# Reshaping a nanobody against a tail assembly protein

The target is a tail assembly protein: MNTFTVNGKEYKAKAFDFNLVCDLEDMGISLEQAGKKPMSMVRAYFGLCAEKGIKFAGKEMEAHIIGGGTFDDIMSAISDEMEKSDFFRSLKKKAETEDAENQTEAK

The starting nanobody, numbered sequentially along its chain: QVQLQESGGGLVQPGGSLRLSCAASGRTISSYSASWFRQAPGKEREFVAVAYARFPFPFYADSVQGRFTVSRDDAKNTVYLQMNSLKPEDTAVYYCAITRSYSISGEYDYWGQGTQVTVSA

Predicted structure:
């Protein structure tokens, strides 16, 4: 069971399925842009896990950091959920097949 | 008290590949974000790529997107930059740098000495 702590409270990490990806996009965060805006991604993901809006998520993350917390726990939870995702695993298999074909042709 | 040592640079033909390594010593860097920068002669140093601490989404400069891949192996205390489809404009000294921040434009705590990459026919 994957959990993380923000501001002294434990939350269950949401699975990285198609609906979560769409929910993030609806909040203005695409996975393509996640690396450009890591704090916005964290805020959006946390907001979804807490089932609250981004204002709540932002205030809680700030209080967590001011109180001596770090981003380590939630970042690890995001990473773990992506690795476990059947959705991404399926996309990874498809991409690996396509990459192998392209690598052979490109050489 | 962190020392960063880049390696893997060299001379390569256009279209070739190189893999840079940045080995850290003196401290575990798993809690640091690690970035690659490069500086060509007569030009300002520019951002290339970042592998954030624990966050699974790297970020790349537009000029290298799709050609370069940044990665890290926290167990080996090392950061990598895989450079494919190299072009003459990739010629530069490549530096690794680490910070506890998640901002790529902020100040970096430690810098390596750099490794030369030369892409020439």
């Amino acid at each position: 069971m994957n959990t993380f702590t923000v501001n002294g409270k434990e939350y269950k990490a949401k699975a990285f399925d198609f609906n979560l990806v769409c929910d993030l996009e609806d909040m203005g965060i695409s996975l393509e842009q996640a690396g450009k805006k890591p704090m916005s991604m964290v805020r959006a993901y946390f907001g979804l896990c807490a089932e609250k809006g981004i204002k709540f998520a932002g205030k809680e993350m700030e209080a967590h950091i001011i109180g001596g917390g770090t981003f380590d726990d939630i970042m690890s939870a995001i990473s773990d959920e992506m690795e476990k995702s059947d959705f991404f695993r399926s996309l990874k298999k498809k991409a690996e097949t396509e990459d192998a074909e392209n690598q052979t042709e490109a050489k | 008290q962190v020392q960063l040592q880049e390696s893997g640079g060299g001379l390569v033909q256009p279209g070739g590949s190189l893999r840079l390594s940045c080995a850290a010593s003196g401290r575990t860097i798993s809690s640091y974000s690690a970035s690659w920068f490069r500086q060509a002669p007569g030009k300002e140093r520019e951002f290339v790529a970042v592998a954030y601490a624990r966050f699974p989404f790297p970020f790349y400069a537009d000029s290298v997107q799709g050609r370069f891949t940044v990665s890290r192996d926290d167990a080996k205390n090392t950061v990598y930059l895989q450079m494919n489809s190299l072009k003459p404009e990739d010629t530069a000294v490549y530096y690794c740098a680490i910070t506890r921040s998640y901002s790529i434009s902020g100040e970096y705590d430690y810098w390596g000495q750099g490794t030369q990459v030369t892409v020439s026919a």

All structures and binding effects here are predictions from computer-modelled interfaces, not measurements.

## Step 1: Y52→W

The binder's Y52, in CDR2, hydrogen-bonds to the backbone of target G35 and rests against G35 and P38. With tryptophan there, predicted affinity holds about level, so the starting design stays. W52 keeps the hydrogen bond and the P38 contact but loses the G35 packing, while binder P56 and F57 lose touch with target I78 and M41, respectively.

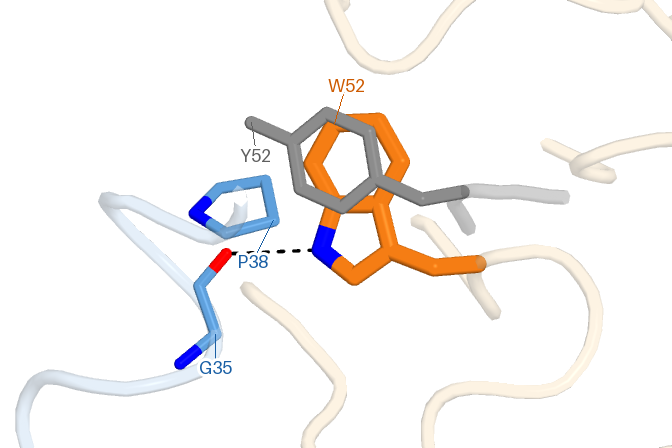
Y52→W beside target G35 and P38, with the old side chain gray, the new one orange and target residues blue. In every panel, a dashed line is a polar contact in that particular model; the discussion ignores those that don't recur across predictions.

## Step 2: F55→Y + P56→V

Also in CDR2, F55 lies against target A34, P38, M41 and M75, and P56 against I78, S79 and M82. Predicted binding is stronger, making this the best design so far.

Y55 keeps the ring's contacts and adds a hydrogen bond to the A34 backbone. V56 gives up I78, and binder F57 loses M41, but the backbones of V56 and binder R54 now hydrogen-bond to target S79. Removing proline frees a backbone NH, which may help, though neither replacement can be credited alone.

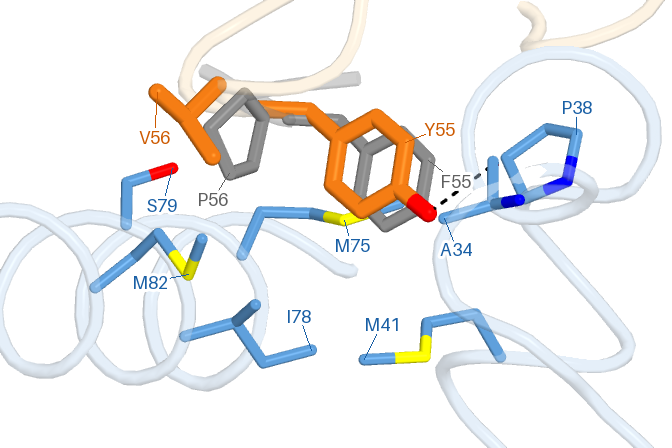
F55→Y + P56→V among target A34, P38, M75, S79 and M82.

## Step 3: R54→N + F57→I

The binder's R54 forms a salt bridge with target D72, and F57 touches target A34 and M82. The variant ranks far worse, with no reliable bound arrangement. Asparagine cannot supply the charge and isoleucine has less reach than phenylalanine, so either could be responsible.

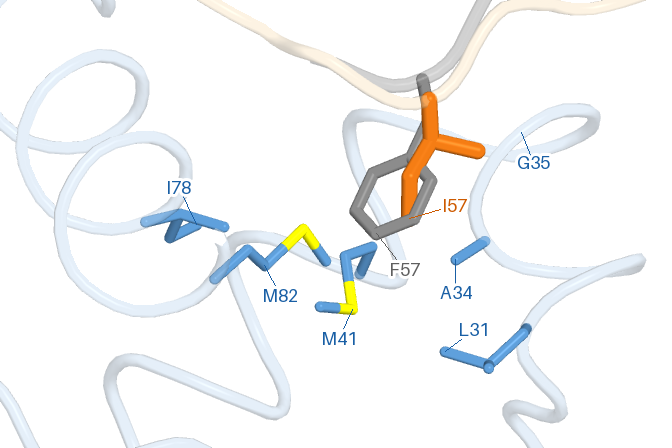
F57→I near target L31, A34 and M82.

## Step 4: R54→D + P58→S

This step changes the binder's salt-bridging R54 together with P58, which only grazes target G35. Predicted affinity falls sharply, and the model cannot place the binder with confidence. Aspartate would probably repel target D72, and losing proline may also loosen the loop.

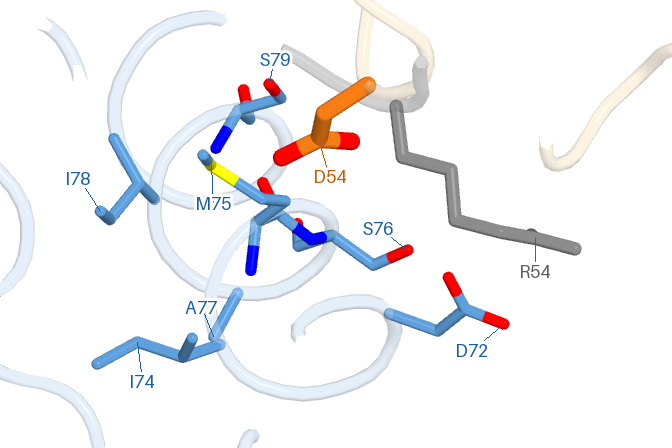
R54→D, overlaid on the earlier pose, near target D72, M75 and S79.

## Step 5: F59→Q

The binder's F59 leans on target G35 and K36. Glutamine ranks about the same and is not carried forward. It touches the same residues, suggesting that this spot does not need an aromatic ring.

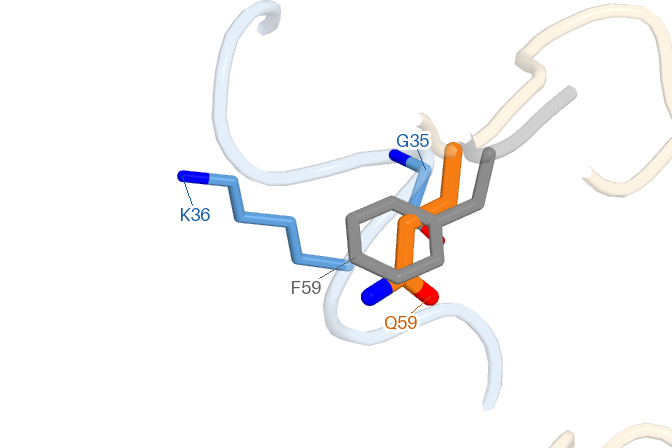
F59→Q beside target G35 and K36.

## Step 6: P58→T

Now the binder's P58, with its faint contact to target G35, changes alone. Threonine is expected to hurt binding badly, and no convincing pose emerges. Contacts do not explain this. Proline restricts the backbone, so it may hold CDR2 in shape for its neighbors.

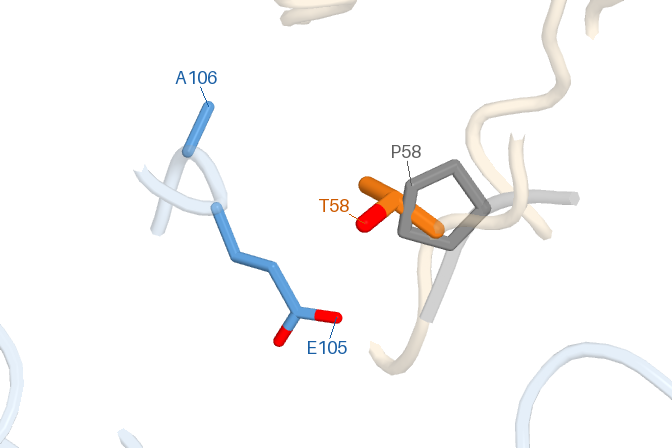
P58→T with target E105 and A106.

## Step 7: Y52→D + R54→S

The binder's Y52 engages target G35 and P38, while R54 pairs with target D72. Predicted binding is much weaker, and the pose is uncertain. Removing both an aromatic ring and a positive charge is plausibly costly, but their shares cannot be separated.

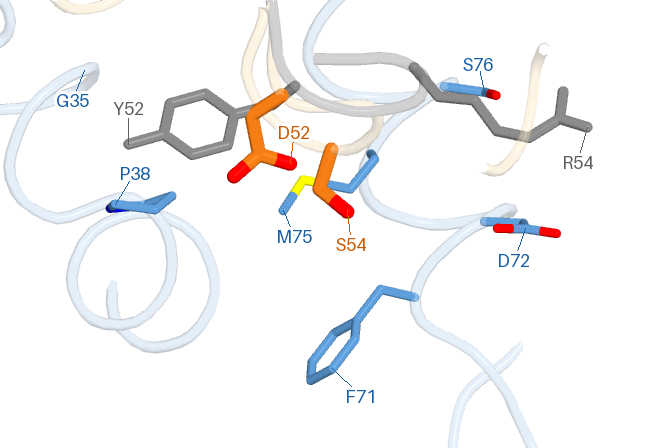
Y52→D + R54→S, overlaid on the earlier pose, near target G35, P38 and D72.

## Step 8: Y102→N

Over in CDR3, Y102 sits against target M39, F71 and M75. Asparagine is predicted to diminish binding greatly, leaving no trustworthy pose. A small polar amide is probably a poor cover for this hydrophobic patch.

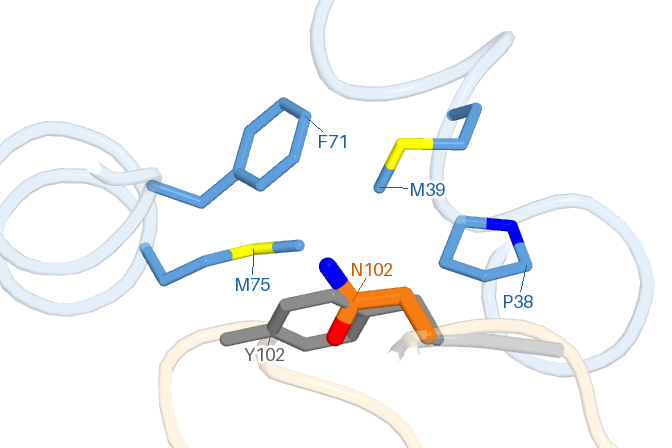
Y102→N, overlaid on the earlier pose, facing target M39, F71 and M75.

## Step 9: Y52→W

The first replacement returns, now in a binder carrying Y55 and V56, where Y52 still contacts target G35 and P38. Predicted affinity rises, and W52 joins the best design so far.

As before, tryptophan keeps the hydrogen bond to G35 and the packing on P38. This time binder Y102 also reaches P38. The reworked loop may accommodate the larger ring better, a reminder that a replacement's value can depend on its neighbors.

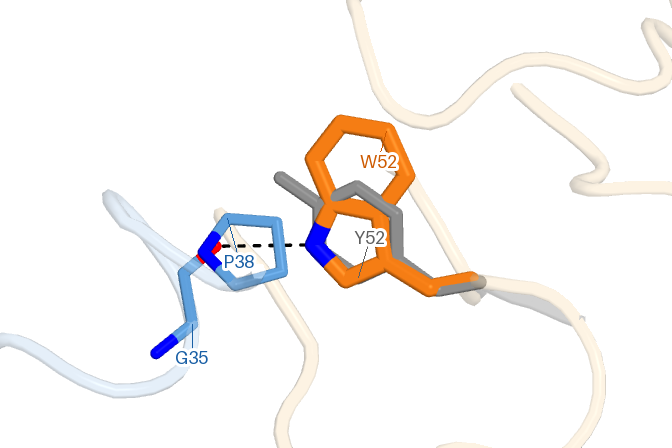
Y52→W beside target G35 and P38.

## Step 10: S31→V + W52→L

In CDR1, S31 hydrogen-bonds to target D72, while the binder's W52 bonds to the target's G35 backbone and covers P38. The pair ranks far worse and yields no dependable complex. Neither new side chain can donate a hydrogen bond, and leucine lacks a flat ring, but the cause is not isolated.

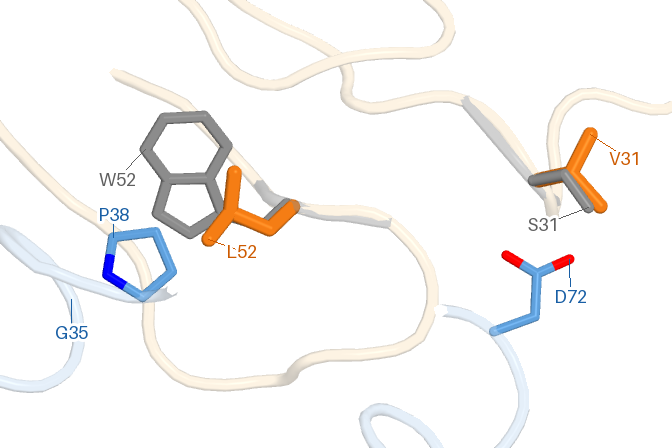
S31→V + W52→L, overlaid on the earlier pose, near target G35, P38 and D72.

## Step 11: R54→T

Here the binder's R54 changes alone. Its side chain meets target D72, and its backbone bonds to target S79. Predicted affinity falls steeply. T54 preserves the S79 bond but loses both the salt bridge and the packing with D72. That points to arginine's reach and charge as important, consistent with every earlier replacement of R54.

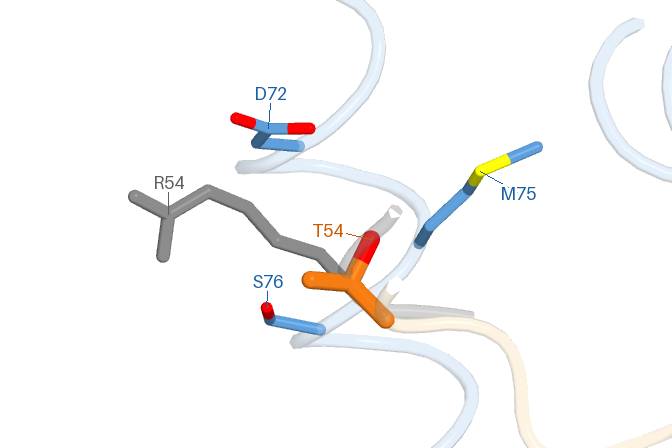
R54→T near target D72, M75 and S76.

## Step 12: S31→A

Alanine removes the hydroxyl through which binder S31 bonds to target D72. Predicted binding barely moves, and serine stays. A31 makes no lasting target contact, so that bond seems dispensable. This shifts suspicion in step 10 toward W52→L, although valine's bulk could also have mattered.

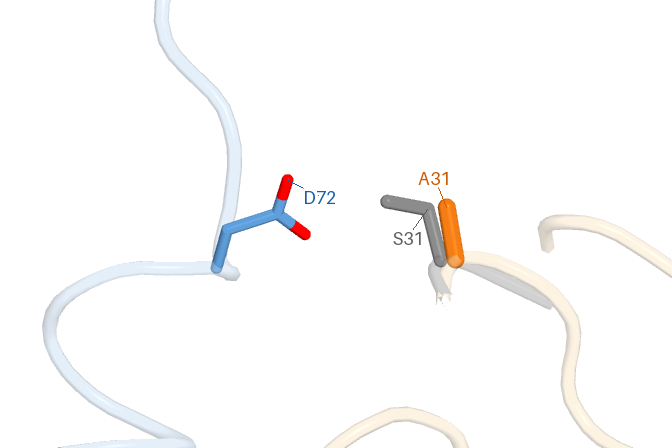
S31→A near target D72.

## Step 13: Y55→E

The binder's Y55 hydrogen-bonds to the backbone of target A34 and nestles among A34, P38, M41 and M75. Glutamate is expected to hurt severely, and no clear binding mode is found. Burying a charge in such nonpolar surroundings is probably expensive, on top of losing the ring.

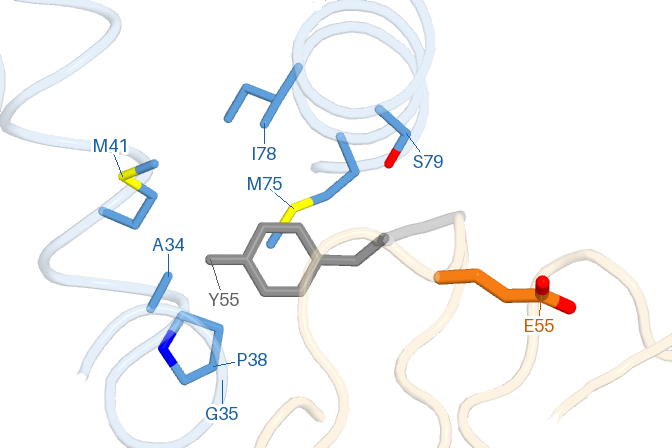
Y55→E, overlaid on the earlier pose, among target A34, P38, M41 and M75.

## Step 14: Y55→N + F59→W

The binder's Y55 leaves the same nonpolar site, while F59, against target G35 and K36, grows larger. Predicted binding is far weaker, without a credible pose. Asparagine's inability to fill the site is a likely cause, though tryptophan at 59 is never tested alone.

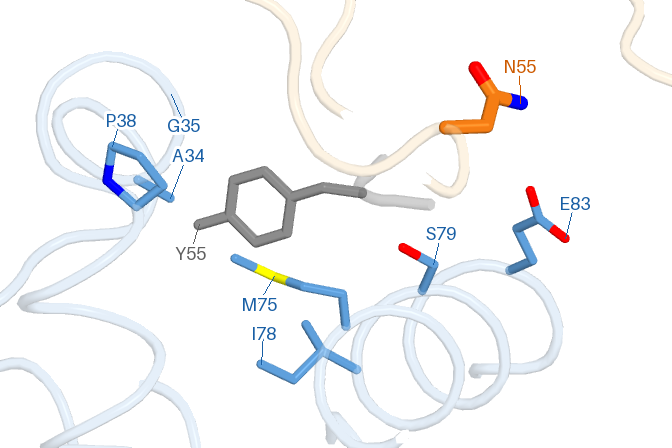
Y55→N, overlaid on the earlier pose, among target A34, P38 and M75.

## Step 15: F57→M

The binder's F57 rests on target A34 and M82. Methionine is predicted to boost binding and enters the best design so far.

M57 keeps those contacts and extends to target F88 and K92, perhaps because a flexible chain fits where a rigid ring cannot. Binder Y55 also gains target M82, and the framework's Q65 now packs against and hydrogen-bonds to target D99, so the benefit may be spread across the interface.

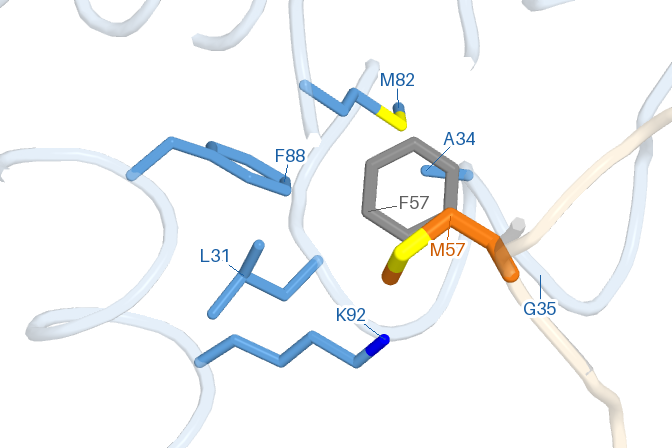
F57→M near target A34, M82, F88 and K92, with the old binder overlaid on the new pose.

## Step 16: Y55→L

The binder's Y55 now touches target A34, P38, M75, I78 and M82, still bonding to the A34 backbone. Leucine ranks far worse, and its pose is unreliable. Hydrophobicity alone seems insufficient: like glutamate and asparagine, leucine lacks the broad ring that phenylalanine and tyrosine provide.

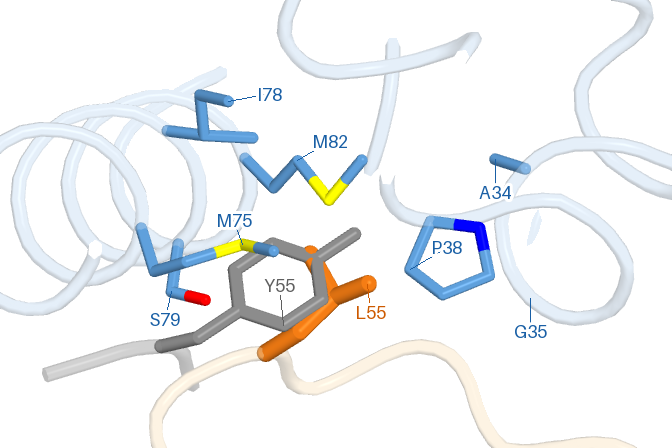
Y55→L among target A34, P38, M75, I78 and M82.

## What this target wants

The best design overall carries Y52→W + F55→Y + P56→V + F57→M. It ranks far better than the start and has a confidently predicted interface.

Its sequence is: QVQLQESGGGLVQPGGSLRLSCAASGRTISSYSASWFRQAPGKEREFVAVAWARYVMPFYADSVQGRFTVSRDDAKNTVYLQMNSLKPEDTAVYYCAITRSYSISGEYDYWGQGTQVTVSA

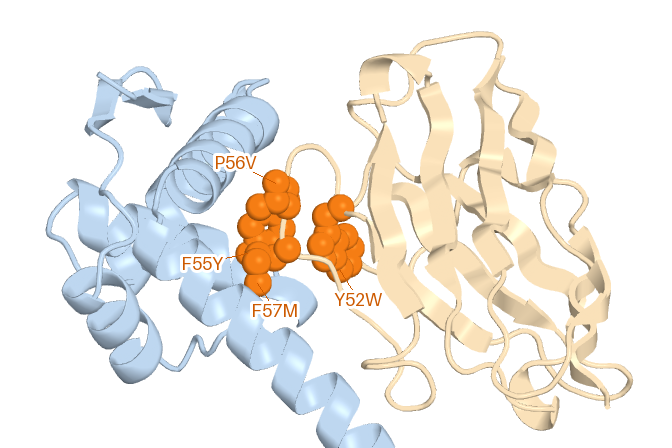
The final complex, with the target pale blue, the binder pale orange and the changed side chains as orange spheres.

The predictions favor a binder that meets the target's helices mainly through CDR2. They prefer aromatic hydrogen-bond donors at 52 and 55, with tryptophan reaching the target's G35 backbone and tyrosine its A34 backbone. Arginine suits 54, opposite target D72, and flexible methionine suits 57, near target M82 and F88. Valine at 56 bonds through its backbone to target S79, though its benefit is only seen together with Y55. In CDR3, Y102 covers the nonpolar patch around target M39, F71 and M75.

The predictions argue against shortening or neutralizing binder R54, removing the ring at 55, putting a small polar residue at 102, or replacing P58 despite its meager contact. There is more freedom at binder positions 31 and 59, where alanine and glutamine, respectively, leave predicted affinity about unchanged.